Mutating a nanobody against a Myb/SANT-like protein

The starting design is a 121-residue nanobody modelled against the helical face of a Myb/SANT-like DNA-binding domain-containing protein from Phytophthora fragariae.

Target sequence: MDQVMVHDLMSLHYEAHAARFSKAKNNAALKEAWLLLSTELSTNQGMSISSEQCKNKLKWLKRKWAEYNADIRATGGG

Starting nanobody: QVQLVETGGGSVQAGDSLTLSCAASERISSFDILGWYRQVPGKEREPVAALLVAPGLTNYADSVEGRFTISRDNAKNTMYLRMSSLKPEDTAVYYCAAAQQDLSGEIYAYWGQGTQVTVSS

In silico complex, binder last:
């Protein structure tokens, strides 16, 4: 997944579909939100990208960025 | 198999500027996170700068913030560390790093071989 595709994924999640995700009150609503997002991303990019791939990618990015930020703080004392 | 190759290290005086380059053998736009680390002999490798590629977010170690800048040039498949106002405590071996998760969920992380930066007072 290149940076153009990842940027689109993030824009869809945090901007275009943000209300849909914030209003999802159960697992079914959340699954539908990811399905709608992945459908739009697939259309924008001209390739099939599943809701699980979108969800896993964002989970990885959030976790890895948080880990890196924690590492920077841990070494600042040395 | 991705290869990262650092260049631009050397010996400079305190207060000087130096730019490190890291050329990638694959499209640098494929990586999710780019980074620079450094290691002083007898110490653990420490993070210096990172870039979350898609949104363009950066973070820096407190000791270098305001003096160092991470950047990239997709056309040249190269990332950079611009270092200004260098201090003797910046003396270290500097490593570039890159990481990504592909569509199958597999995680890849790569390191360069390192380039020495020596700052004399």

Residues are numbered sequentially along each chain, without an antibody numbering scheme. All structures and effects on binding are computed, so they are plausible estimates rather than measurements.

CDR3 lies against the target's W60, and its backbone hydrogen-bonds to Q53 and K57. In CDR1, D32 forms a salt bridge with target K57, while the S29 backbone bonds to Q3. CDR2 reaches from the target's first helix (Q3, V6, H7, M10) to W65 and Y68, and framework residues cover Y68, I72 and T75.

1. The CDR2 mutations L51V and N59D bring a predicted loss. Position 51 only grazes target W65 with either side chain. D59 still lies against W65 and I72 but lacks the hydrogen bond to target N69. Replacing an amide with a charge that cannot donate a hydrogen bond may be the cost, though the mutations are not separated. The starting design remains the working design.

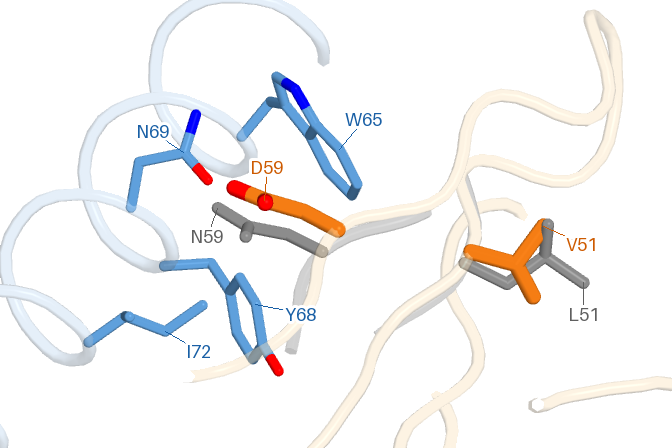
N59D and L51V near target W65, Y68, N69 and I72, with old side chains gray, new ones orange and target residues blue. Throughout, dashed lines are the polar contacts of just the one model drawn; some don't hold up in repeat predictions, and the text doesn't count them.

2. Together, S29Q, I33V, L57T and L103E are predicted to be severely damaging. The original residues meet target Q3, K64, W65, and M1 and Q53, respectively, whereas the variant cannot be placed reliably. Trimming or polarizing three hydrophobic side chains at once may remove too much support. The set is discarded.

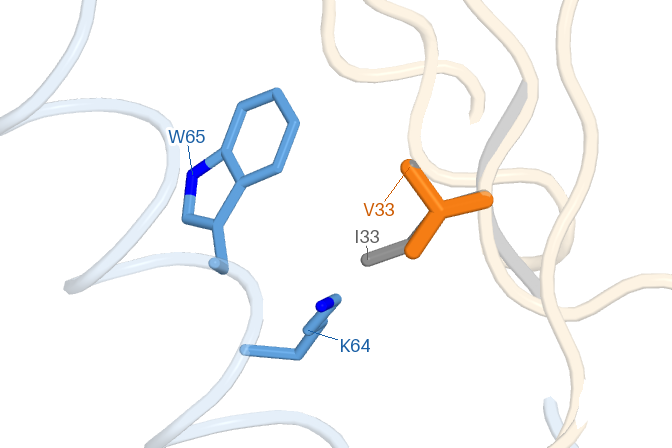
I33V beside target K64 and W65, with the variant laid onto the earlier pose.

3. A99L and I107V, both in CDR3, yield a predicted gain. A99 has no steady contact, but leucine reaches target W60 and K64. V107 stays against W60, and binder I33 gains contact with W65. Added hydrophobic surface beside the tryptophan is the likeliest explanation, although A99L is not tested alone. Both mutations enter the working design.

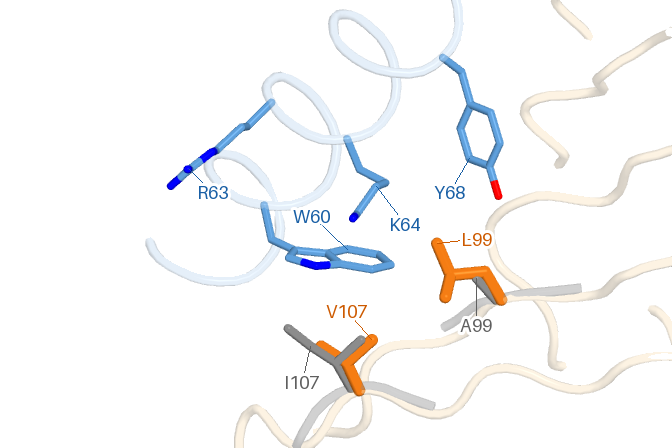
A99L and I107V with target W60, R63, K64 and Y68.

4. R27Y with Q100M leaves predicted binding essentially unchanged. Neither residue at CDR1 position 27 engages the target steadily here, and CDR3 position 100 only brushes W60 before and after. Hydrophobic character probably adds little where it is not buried. Neither mutation is kept.

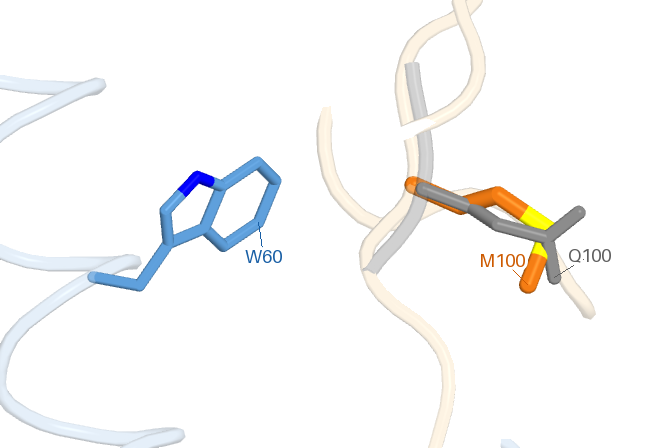
Q100M beside target W60.

5. A large predicted loss follows F31H, L99I, L103S and V107S. In CDR1, position 31 loses its backbone hydrogen bond to target Q3. I99 hardly reaches W60 and gives up K64, S103 lets go of M1 and Q53, and S107 trades contact with W60 for a hydrogen bond to K64. The bond from the binder's Q101 backbone to K57 also disappears. CDR3 seems to loosen as a whole, and the variant is dropped.

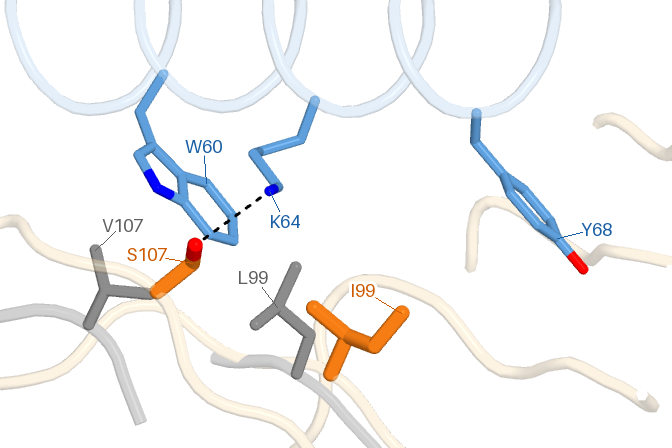
L99I and V107S with target W60, K64 and Y68.

6. The CDR1 pair S30L and F31K is predicted to be damaging. S30 skims target M1 and Q3, whereas leucine rests against D2, an acidic partner poorly suited to it. K31 lacks the backbone hydrogen bond that F31 makes to Q3. Phenylalanine may help shape this loop, but its role is not isolated. The working design stands.

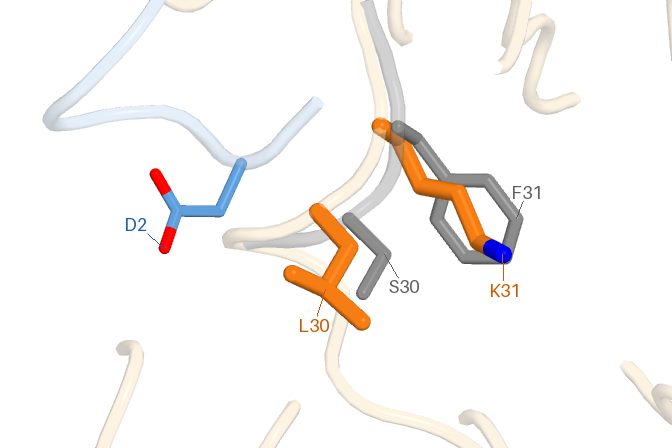
S30L and F31K near target D2.

7. Placing aromatics in CDR2 through L51F and T58W gives a predicted loss. Both positions remain at the fringe of target W65, so the larger rings add no real contact. The contacts do not explain the decline, and neither mutation is retained.

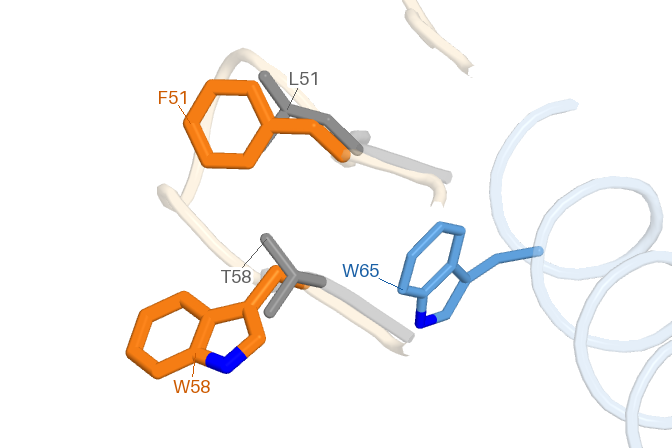
L51F and T58W near target W65.

8. L99P combined with L103R is predicted to be strongly damaging. The leucines contact target W60 and K64, and M1 and Q53, respectively, but the variant has no dependable binding arrangement. Proline could distort the base of CDR3, and arginine puts a charge at a partly nonpolar site. Both are rejected.

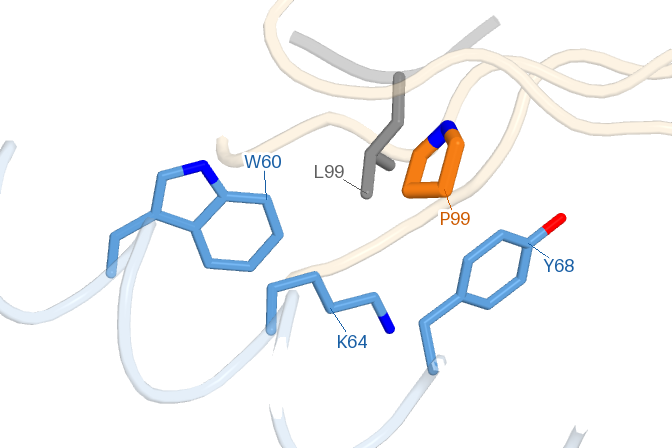
L99P with target W60, K64 and Y68.

9. V107T is predicted to be tolerated. Threonine, similar in shape to valine, stays against target W60 and adds a hydrogen bond to it. That bond may merely repay the cost of taking a hydroxyl out of water. The working design keeps valine.

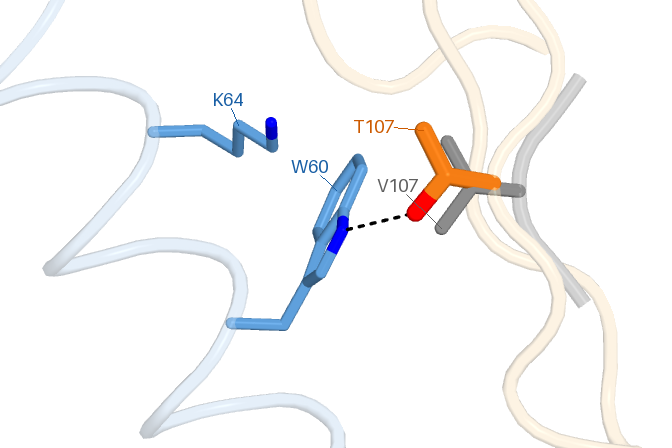
V107T beside target W60 and K64.

10. On its own, A50I in CDR2 is predicted to be advantageous. In the working design, alanine contacts only target W65, whereas isoleucine also reaches Y68, N69 and I72, although binder N59 loses contact with W65. The branched hydrocarbon appears to fill spare room along this largely nonpolar stretch of helix. A50I is carried forward.

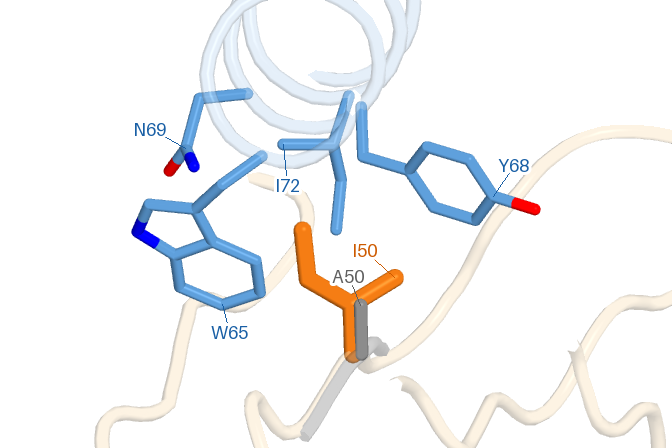
A50I among target W65, Y68, N69 and I72.

11. V53S makes no appreciable predicted difference. The smaller CDR2 side chain largely withdraws from target Q3, while the nanobody's framework residue N74 gains a hydrogen bond to that glutamine. The two changes may offset each other. The mutation is not adopted in this round.

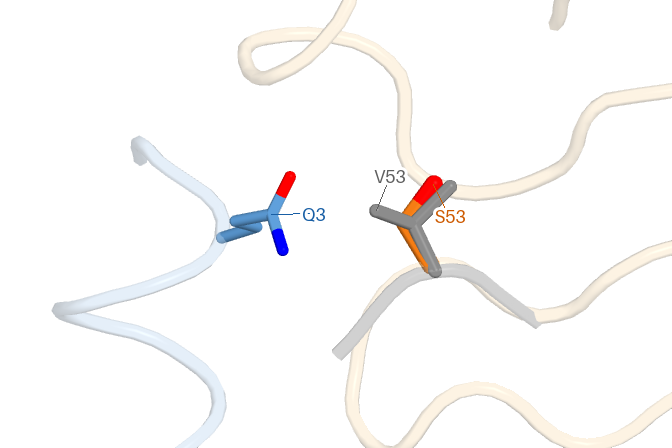
V53S beside target Q3.

12. With V53T and Q101G, the predicted loss is large. T53 scarcely meets target Q3, and G101 keeps the backbone bond to K57 but no longer covers W60. Binder N59 gains contact with N69, but I50 leaves I72, and hydrogen bonds from R72 to target Q3 and from L103 to Q53 vanish. Since serine is tolerated at 53, suspicion falls on the glycine, which removes a side chain and may slacken CDR3. The pair is set aside.

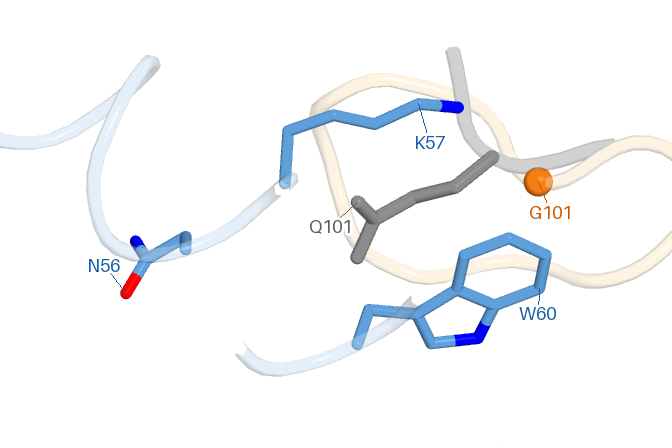
Q101G with target N56, K57 and W60.

13. V53S, P55I, L99V and Q100K together produce a predicted gain. I55 takes over proline's contact with target M10, while S53 and K100 only graze Q3 and W60. V99 keeps W60 and Y68, which L99 also reaches by this stage, but releases K64. Binder I33 and L52 both gain L61, I50 loses I72, and N74 replaces R72 as the binder's hydrogen-bond partner for Q3. Closer seating around target L61 may explain the gain, but no single mutation can be credited. All four join the working design.

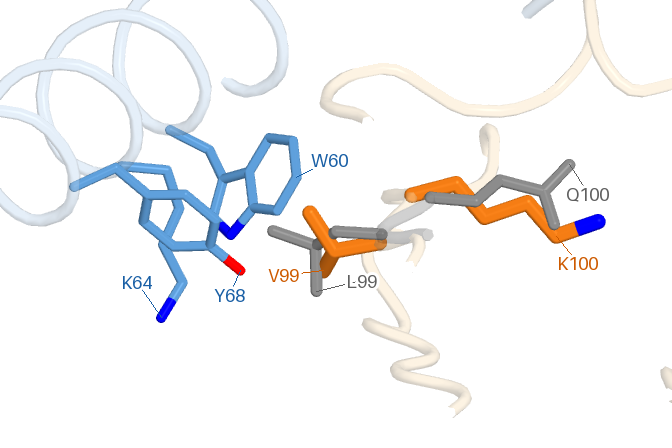
L99V and Q100K with target W60, K64 and Y68.

14. The set R27G, D32R, L57Q and T58L incurs a heavy predicted loss, with no trustworthy placement on the target. In the working design, R27 and D32 form salt bridges with target D2 and K57, and D32 also touches W60 and L61. L57 lies against W65, which T58 just skirts. Removing both bridges and setting an arginine opposite K57 is a plausible cause. None of the four is kept.

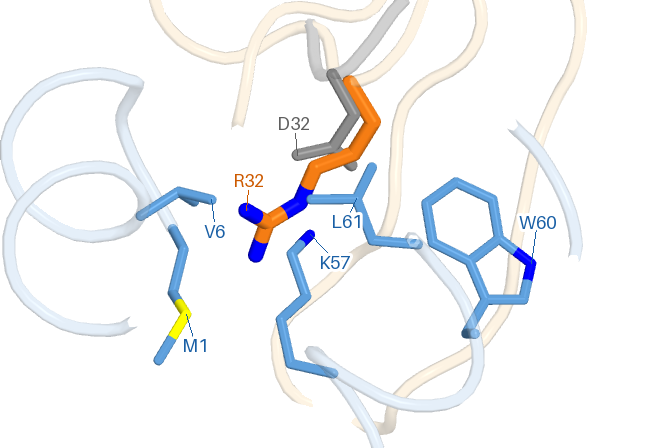
D32R near target M1, V6, K57, W60 and L61, with the variant laid onto the earlier pose.

15. L57Y in CDR2 is predicted to be tolerated. Tyrosine rests against target W65 as leucine does, and its ring apparently offers nothing extra. Leucine stays.

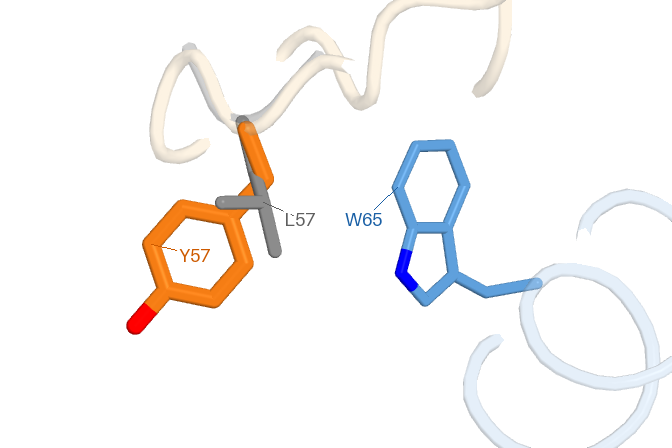
L57Y against target W65.

16. For I55L, the predicted effect is neutral. Either isomer contacts target M10, whose flexible side chain can presumably accommodate both shapes. Binder I50 and N59 gain I72 while L57 loses W65. The working design retains isoleucine.

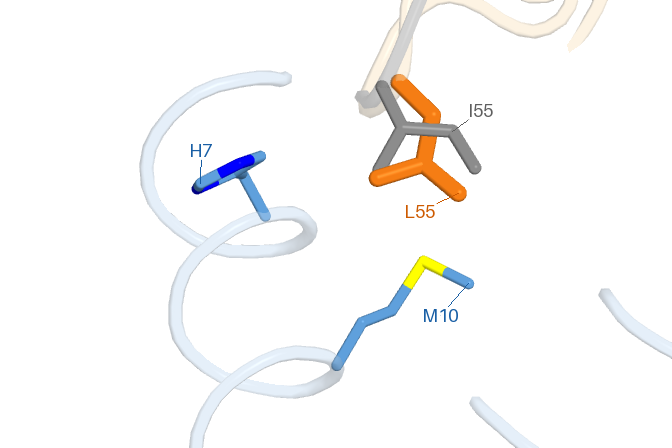
I55L beside target H7 and M10.

17. L57E brings neither a predicted gain nor a loss. Glutamate still lies against target W65, and binder I50 and N59 again gain I72. Since leucine, tyrosine and glutamate fare alike, this position is probably exposed enough to leave a charge in solvent. The mutation is not adopted.

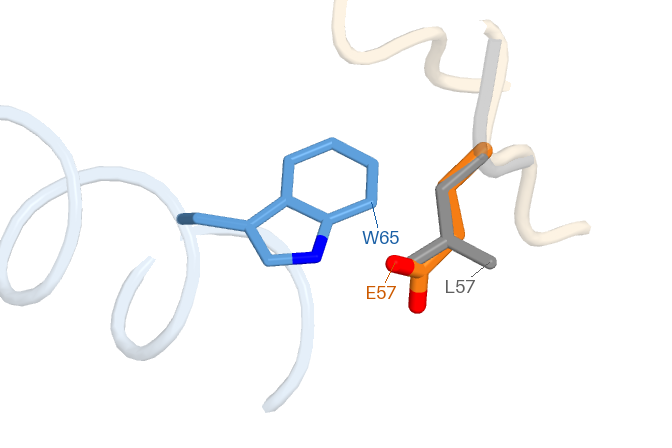
L57E against target W65.

The best design overall is the working design from round 13, which carries A50I, V53S, P55I, A99V, Q100K and I107V relative to the start. It represents a large predicted gain, and its interface is modelled with confidence.

Final nanobody: QVQLVETGGGSVQAGDSLTLSCAASERISSFDILGWYRQVPGKEREPVAILLSAIGLTNYADSVEGRFTISRDNAKNTMYLRMSSLKPEDTAVYYCAAVKQDLSGEVYAYWGQGTQVTVSS

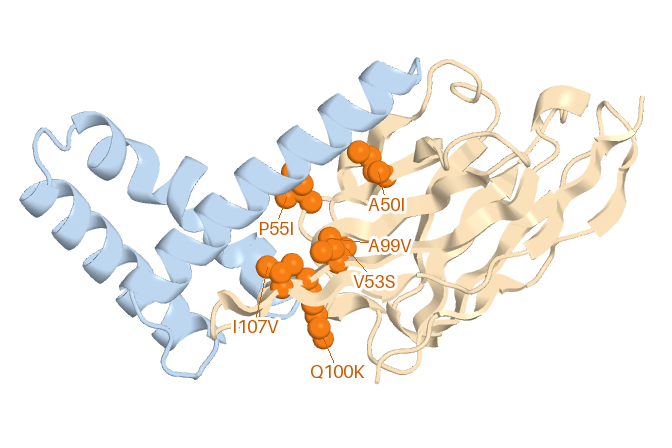
The final complex, with the target pale blue, the nanobody pale orange and side chains that differ from the start as orange spheres.

The predictions favor a binder that covers the target's W60, L61, W65 and Y68 with well-fitted aliphatic side chains. Isoleucine at binder position 50 has the clearest individual support. Valine or leucine at 99 appears in the improved designs, alongside I33 and L52, while Q101 and a valine or threonine at 107 flank W60. Around this core, the favored design keeps D32 opposite target K57, R27 opposite D2, N59 bonded to N69, L103 against M1 and Q53, and backbone bonds to Q3, Q53 and K57. Isoleucine or leucine at 55 suits target M10, and positions 53, 57 and 100 allow some variety.

The predictions disfavor reversing the charge at 32, placing proline at 99 or glycine at 101, making 103 polar or charged, replacing F31 or N59, and adding bulky aromatics at 51 and 58. Each of these warnings rests on combined mutations, so the individual costs remain uncertain.